Researcher: The target is a bacterial extracellular matrix binding protein, or possibly one domain of it: MLKSNLTEQIERGTTVAGVQGIQANAGTLNQAMNQLRQSIASKDATKSSEDYQDANADLQNAYNRAVSDAEGIISATNNPEMNPDTINQKASQVNSAKSALNGDEKLAAAKQTAKSDIGSLTDLNNAQRTAANAEVDHAQTCSGNSG

The starting design is a 74-residue minibinder: SSSSSEIAELEELIKEAERAYEANKKILLQFLEEYPDTPQVKYLVKESIKEAKKELEAEKKKIRKKLKKAKKKN

Backbone model:
């Protein structure tokens, strides 16, 4: 009787279910942190990209804030973020802010405007127009298109 | 159920609780080896061991109260 109760109490209060729950929590936290680290793994490449460089300033700022928030969670040594939903939400914010960058769309629009401007120049011959349009097509930044 | 038999069983209950705690602590510490790059796991393990120790000491206190009663009956 007494030994049977002890075994049952140990299993319920201090042993198997409690440790299994902690193991599941550790795995969930680790997965969330890996996703957060992965979300910013390409941050330097993204900030150097055309899609970032020509994006609207508010979109650049949203991306920078999302990355900064993620770096804060990753670098925390005291009182780290322990809610995996919060960690996953920050990873989603990085990914969404990256996808919202519109520099490539703006470059394409600038190329279309530059070609329209070339088409309205009455002093150019066909060879000059072809060369100017080719230069526009090869531009890699919005300033190249405007020029 | 003599007082001497009850005393021996209560003393064994303390030892069994201590063994269960040490076994769980060992398992929890292995999570640090499994997830070495995630400081949240270190925090979780540390707090879980702290709580398990608190529970162990509370259980030992209850058993020692019964043990004191059993010794006074003799």
């Amino acid at each position: 009787m007494l030994k049977s109760n002890l075994t049952e109490q140990i299993e319920r209060g201090t042993t198997v279910a409690g440790v299994q729950g902690i193991q599941a929590n550790a795995g969930t936290l680790n997965q969330a942190m890996n996703q957060l680290r992965q979300s910013i793994a390409s941050k330097d490449a993204t900030k150097s990209s055309e899609d970032y460089q020509d994006a609207n300033a508010d979109l650049q700022n949203a991306y920078n804030r999302a990355v900064s928030d993620a770096e804060g969670i990753i670098s925390a040594t005291n009182n780290p973020e322990m809610n995996p939903d919060t960690i996953n939400q920050k990873a989603s914010q990085v990914n969404s802010a990256k996808s919202a960058l519109n520099g490539d769309e703006k470059l394409a629009a600038a190329k279309q405007t530059a070609k329209s401007d070339i088409g309205s120049l009455t002093d150019l011959n066909n060879a000059q127009r072809t060369a100017a349009n080719a230069e526009v097509d090869h531009a890699q930044t919005c300033s190249g298109n405007s020029g | 159920s003599s007082s001497s038999s009850e005393i021996a069983e209560l003393e064994e209950l303390i030892k069994e609780a201590e063994r269960a705690y040490e076994a769980n602590k060992k398992i929890l510490l292995q999570f640090l080896e499994e997830y070495p790059d995630t400081p949240q796991v270190k925090y979780l393990v540390k707090e879980s061991i702290k709580e398990a120790k608190k529970e162990l000491e509370a259980e030992k206190k209850k058993i020692r109260k019964k043990l004191k009663k059993a010794k006074k009956k003799n």

Where do they meet?

Modeller: Two binder helices and their connecting loop lie along a mostly helical target surface, including Val19, Ile22, Ala26, Asn30 and Met33, with a target loop carrying Pro80 and Met82 alongside. Every structure and every gain, loss or tie here is computed, not measured.

Researcher: The first round mutates binder threonine 38 to asparagine and glutamate 55 to glutamine. Thr38 hydrogen-bonds to target Asn30 and packs against it and Met33; Glu55 grazes Gly13 and Thr14. Would binding get stronger?

Modeller: No, it is predicted to weaken. Asn38 keeps the hydrogen bond but loses the packing, perhaps for want of threonine's methyl group. Gln55 makes no steady contact.

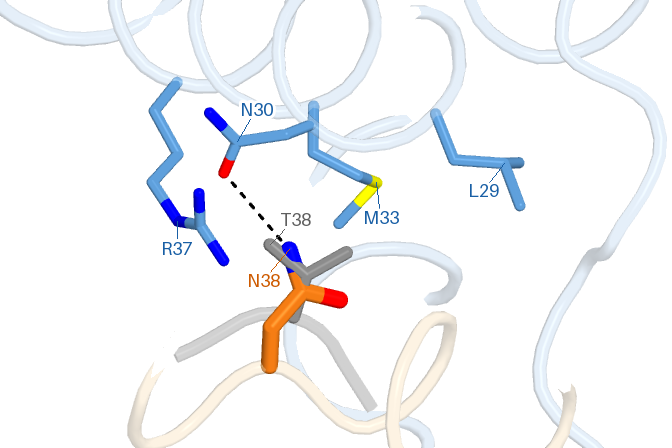
Threonine 38 to asparagine near Asn30 and Met33, with the old side chain gray, the new one orange and target residues blue. Dashes in these pictures mark polar contacts in a single prediction; the text goes by what most predictions agree on, which may be fewer bonds.

Researcher: Take glutamine 40 to asparagine with tyrosine 43 to lysine. Both original residues rest on target Pro80 and Met82; Gln40 also touches Leu29 and Met33 and hydrogen-bonds to Glu81's backbone. Is complex formation favoured?

Modeller: Strongly disfavoured, with no reliable pose predicted. Asparagine may fall short of that backbone, and lysine replaces a broad ring with a flexible, charged chain.

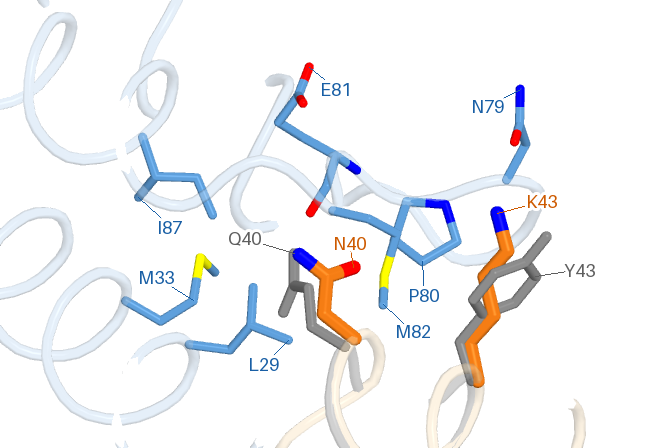
Glutamine 40 to asparagine and tyrosine 43 to lysine, overlaid on the earlier pose near target Pro80, Glu81 and Met82.

Researcher: What do glutamate 34 to glutamine and glutamine 40 to phenylalanine do to affinity? Glu34 only brushes target Gln23, while Gln40 reaches the target loop.

Modeller: They lower predicted affinity sharply, leaving the placement uncertain. Phenylalanine's side chain cannot supply Gln40's hydrogen bond, which may matter more than the peripheral change.

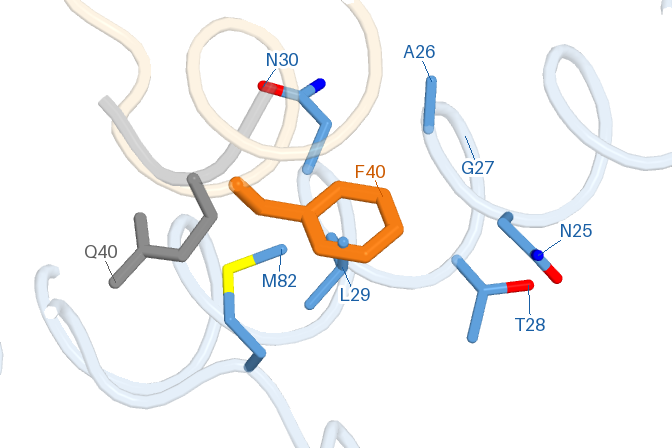
Glutamine 40 to phenylalanine, overlaid on the earlier pose near target Leu29 and Met82.

Researcher: Which way does affinity move with tyrosine 35 to arginine and leucine 44 to tryptophan? Tyr35 covers target Ala26, Gly27 and Asn30; Leu44 meets Ile22, Asn25 and Ala26.

Modeller: Far downward in the prediction, with no convincing complex. Small alanine and glycine offer a flat surface that probably suits a ring, and tryptophan may overfill leucine's space.

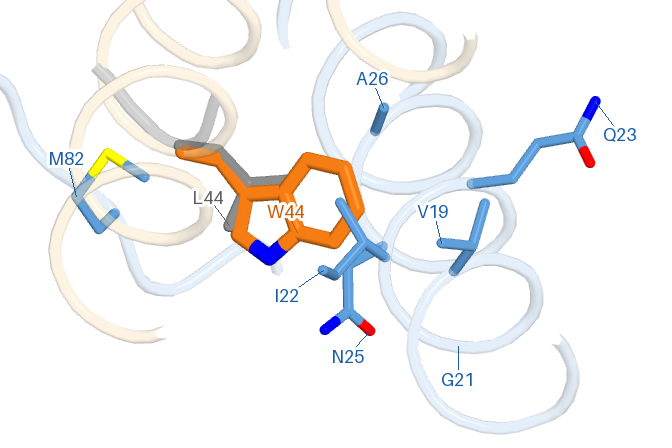
Leucine 44 to tryptophan, overlaid on the earlier pose near target Ile22, Asn25 and Ala26.

Researcher: Suppose the binder carries alanine 20 to leucine and phenylalanine 31 to tyrosine. Ala20 skims target Thr14, and Phe31 lies against Ile22 and Gln23. Would it bind more strongly?

Modeller: No, weaker binding is expected. Leu20 still only skims Thr14. Tyr31 adds Ala26, but binder Ile27, Thr38 and Leu44 lose contacts while others form, so the packing may be rearranged without being improved.

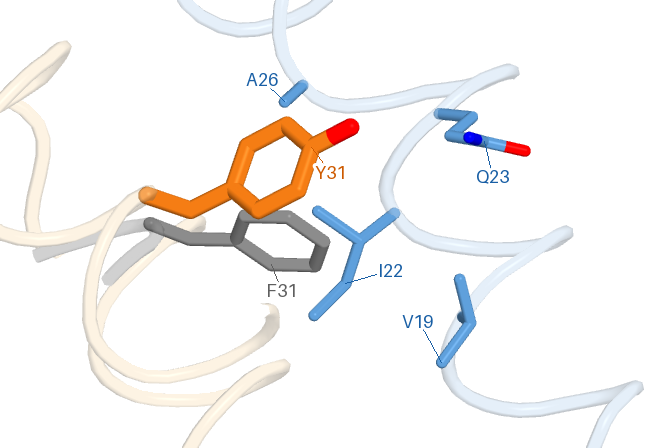
Phenylalanine 31 to tyrosine beside target Ile22, Gln23 and Ala26.

Researcher: Do phenylalanine 31 to glutamate, threonine 38 to asparagine and leucine 67 to isoleucine favour the complex? Phe31 touches target Ile22 and Gln23, Thr38 touches Asn30 and Met33, and Leu67 has no steady partner.

Modeller: They disfavour it in the model. Glu31 hydrogen-bonds to Gln23 but gives up Ile22, and Asn38 again loses its packing. Polar contacts apparently don't repay the lost hydrophobic ones.

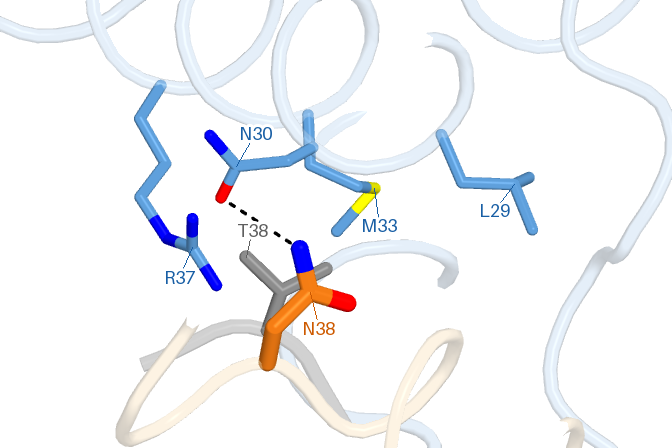
Threonine 38 to asparagine beside target Asn30, Met33 and Arg37.

Researcher: What about asparagine 24 to isoleucine, threonine 38 to glutamine and glutamate 55 to threonine? Asn24 hydrogen-bonds to target Thr14's backbone and contacts Val19. Thr38 sits on Asn30 and Met33, and Glu55 is marginal.

Modeller: Computed affinity drops steeply, and no dependable pose emerges. Isoleucine removes a polar group and glutamine may be too long for position 38, but their effects can't be separated.

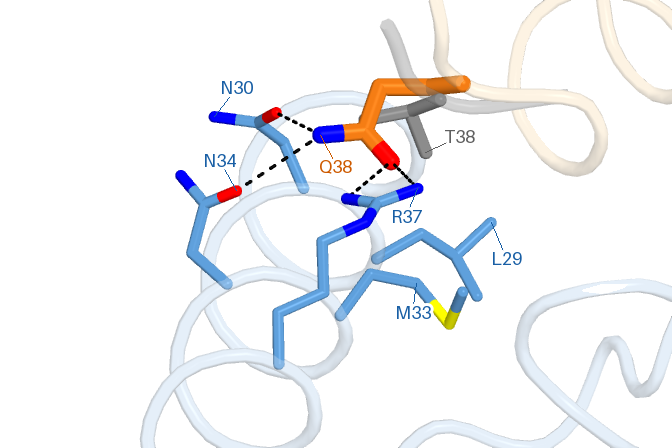
Threonine 38 to glutamine near target Asn30 and Met33.

Researcher: Where does affinity go with asparagine 24 to threonine and serine 48 to tryptophan? Asn24 lies against target Thr14 and Val19; Ser48 just reaches Ile22.

Modeller: Well down, by the prediction, with the pose unresolved. Tryptophan may crowd the helices, or branched threonine may fit poorly at 24.

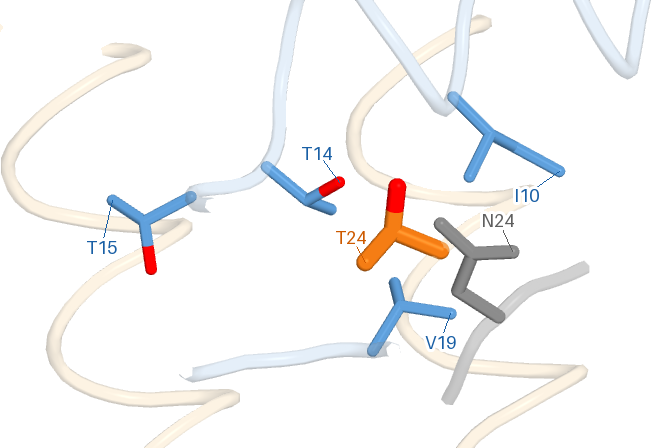
Asparagine 24 to threonine near target Thr14 and Val19.

Researcher: Would valine 41 to isoleucine and serine 48 to leucine strengthen binding? Val41 rests on target Ala26, and Ser48 is at the edge of Ile22.

Modeller: No, modelled binding weakens. Ile41 keeps Ala26 and Leu48 meets Gly18 and Ile22, but the binder shifts, losing Asn24's hydrogen bond and Thr38's contact with Met33. The added bulk may push it out of register.

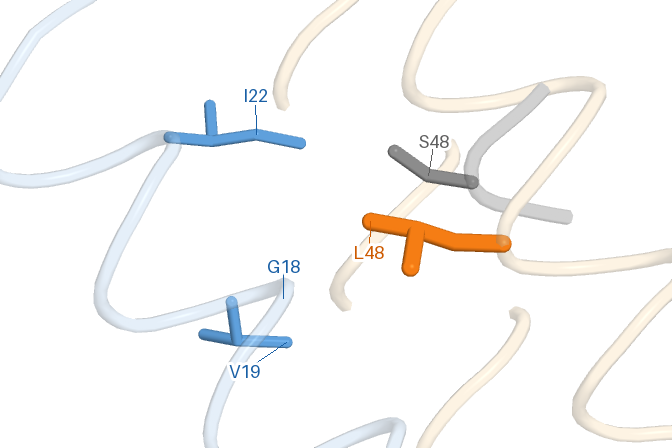
Serine 48 to leucine beside target Gly18, Val19 and Ile22.

Researcher: Is the complex favoured by phenylalanine 31 to leucine with leucine 44 to phenylalanine? Both positions touch target Ile22, with 31 also on Gln23 and 44 on Asn25 and Ala26.

Modeller: It is heavily disfavoured, and the prediction settles on no clear pose. As with tryptophan, a ring at 44 may be too large, though either mutation could be responsible.

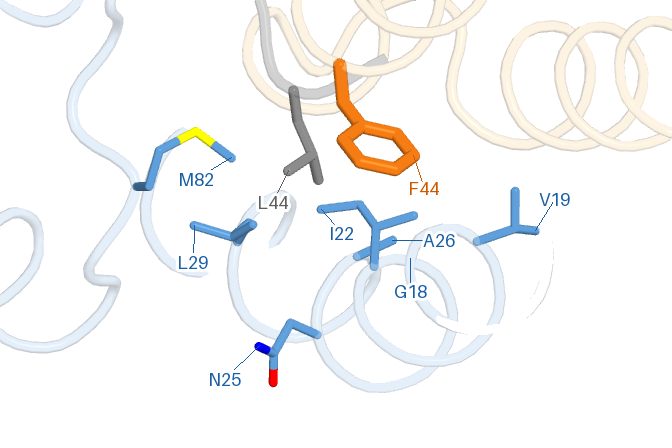
Leucine 44 to phenylalanine near target Ile22, Asn25 and Ala26.

Researcher: How is affinity affected by threonine 38 to tyrosine, glutamine 40 to tryptophan and tyrosine 43 to valine? The original residues span target Asn30, Met33 and the Pro80 loop.

Modeller: It is predicted to fall greatly, with no trustworthy arrangement. Large rings replace smaller hydrogen-bonding groups, while valine probably covers less of the loop.

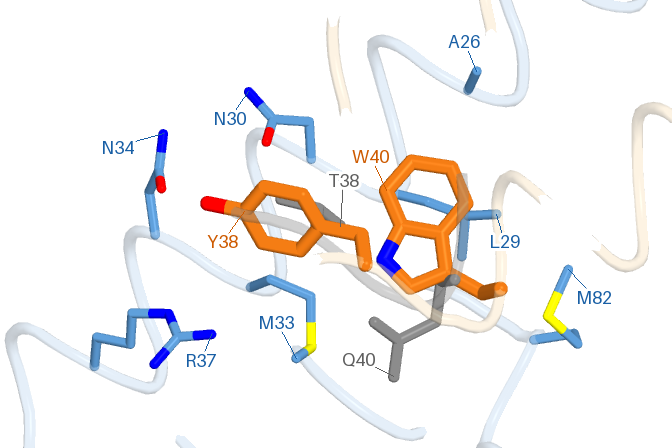
Glutamine 40 to tryptophan and threonine 38 to tyrosine near target Asn30, Met33 and Met82.

Researcher: Which direction with glutamate 16 to glutamine and glutamine 40 to glutamate? Glu16 grazes target Leu6 and Ile10; Gln40 bonds to Glu81's backbone.

Modeller: Steeply downward in the model, again without a reliable pose. Glutamate has glutamine's shape, but cannot donate a hydrogen bond and would put charge among hydrophobic residues. That is the likelier cause.

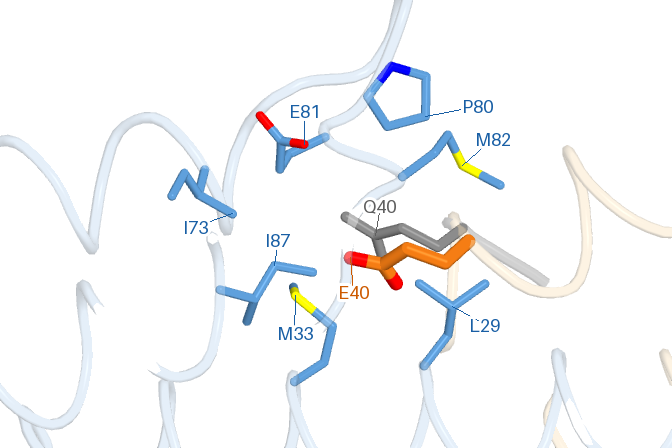
Glutamine 40 to glutamate, overlaid on the earlier pose near target Leu29, Glu81 and Met82.

Researcher: Would asparagine 24 to aspartate, leucine 28 to valine and glutamate 55 to lysine tighten binding? Asn24 bonds to target Thr14, Leu28 touches Ile22, and Glu55 brushes Gly13 and Thr14.

Modeller: Yes, predicted binding strengthens, and this replaces the starting sequence as the working design. Asp24 loses the hydrogen bond but stays against Thr14 and Val19. Val28 touches both Val19 and Ile22, and Lys55 has no steady partner. Binder Glu6 gains target Leu2, and Leu44 gains Leu29. Compact valine may allow a closer fit, but no mutation can be credited alone.

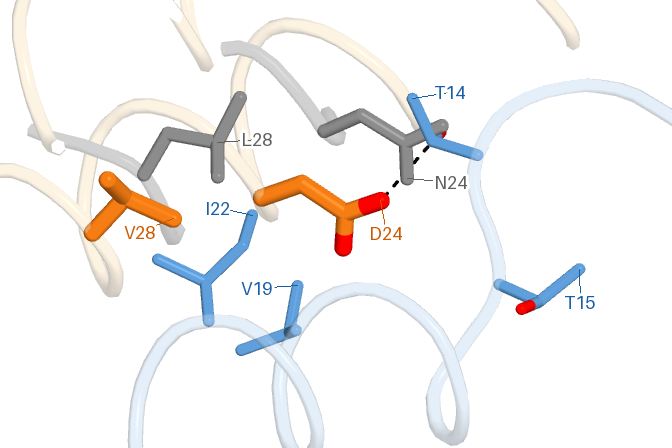
Asparagine 24 to aspartate and leucine 28 to valine beside target Thr14, Val19 and Ile22.

Researcher: On that working design, do phenylalanine 31 to leucine and lysine 55 to glutamine favour the complex? Phe31 meets target Ile22 and Gln23; Lys55 holds nothing steadily.

Modeller: The prediction favours it, so both mutations carry forward. The pose shifts, Leu31 adds Ala26, and Glu6 leaves Leu2. Gln55 still lacks a partner. Leucine may nestle better than a ring, although Tyr31 also reached Ala26, so that contact alone doesn't explain the gain. The earlier loss with Leu31 now points more toward Phe44.

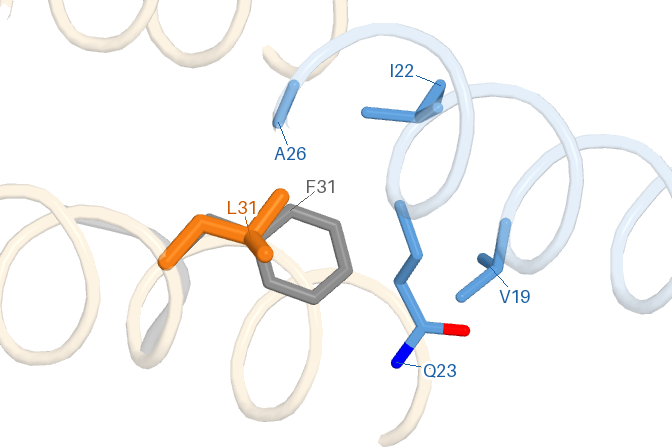
Phenylalanine 31 to leucine beside target Ile22, Gln23 and Ala26.

Researcher: What do tyrosine 35 to serine and serine 48 to phenylalanine do? Tyr35 covers target Ala26, Gly27 and Asn30, and Ser48 now packs against Ile22.

Modeller: They greatly lower computed affinity. Ser35 hydrogen-bonds to Asn30 but gives up the ring's coverage. Phe48 reaches Gly18, Val19 and Ile22, yet the binder shifts, pulling Leu31 off Ala26 and Thr38 off Met33. Bulk at 48 again seems disruptive.

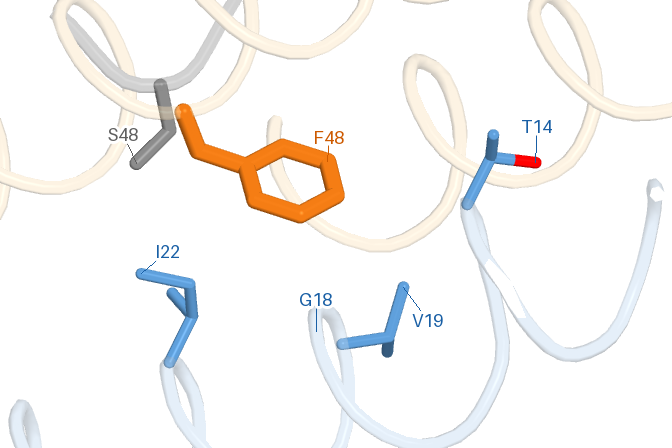
Serine 48 to phenylalanine beside target Gly18, Val19 and Ile22.

Researcher: Where does affinity move with isoleucine 27 to asparagine, tyrosine 35 to isoleucine and leucine 44 to phenylalanine? These positions touch target Val19, the Gly27 patch and Ile22, respectively.

Modeller: Far downward, with no credible pose predicted. Making 27 polar, removing the ring at 35 and enlarging 44 could each spoil the packing.

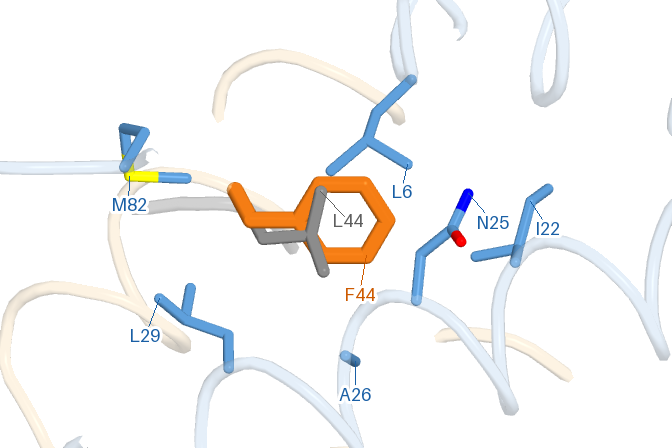
Leucine 44 to phenylalanine near target Ile22, Ala26 and Leu29.

Researcher: Which design comes out best?

Modeller: The one from round fourteen, with Asp24, Val28, Leu31 and Gln55. It has a confident modelled interface and is predicted to bind far better than the start: SSSSSEIAELEELIKEAERAYEADKKIVLQLLEEYPDTPQVKYLVKESIKEAKKQLEAEKKKIRKKLKKAKKKN

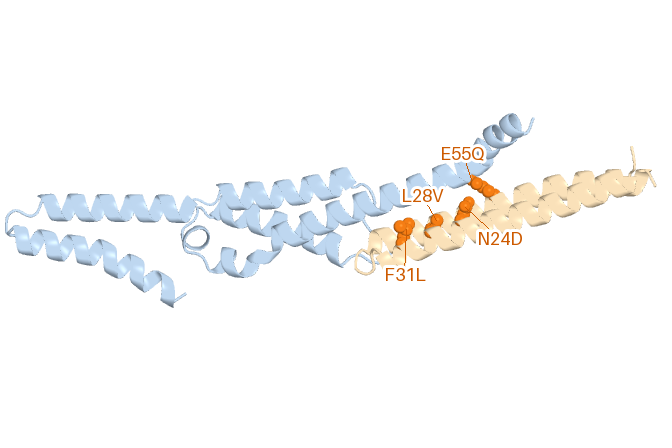
The final complex, with the target pale blue, the binder pale orange and side chains that differ from the start as orange spheres.

Researcher: What does this target want from a binder?

Modeller: The predictions favour modest aliphatic side chains along target Val19, Ile22 and Ala26: binder Ile27, Val28, Leu31, Val41 and Leu44, flanked by Asp24 and a small Ser48. They also favour Tyr35 over target Gly27, Thr38 bonding to Asn30 while touching Met33, Gln40 reaching Glu81's backbone, and Tyr43 on Pro80 and Met82.

They argue against rings at 44, bulk at 48, replacing Gln40, and trading packing for a hydrogen bond at 31 or 35. Because mutations always came in groups, each preference remains an inference.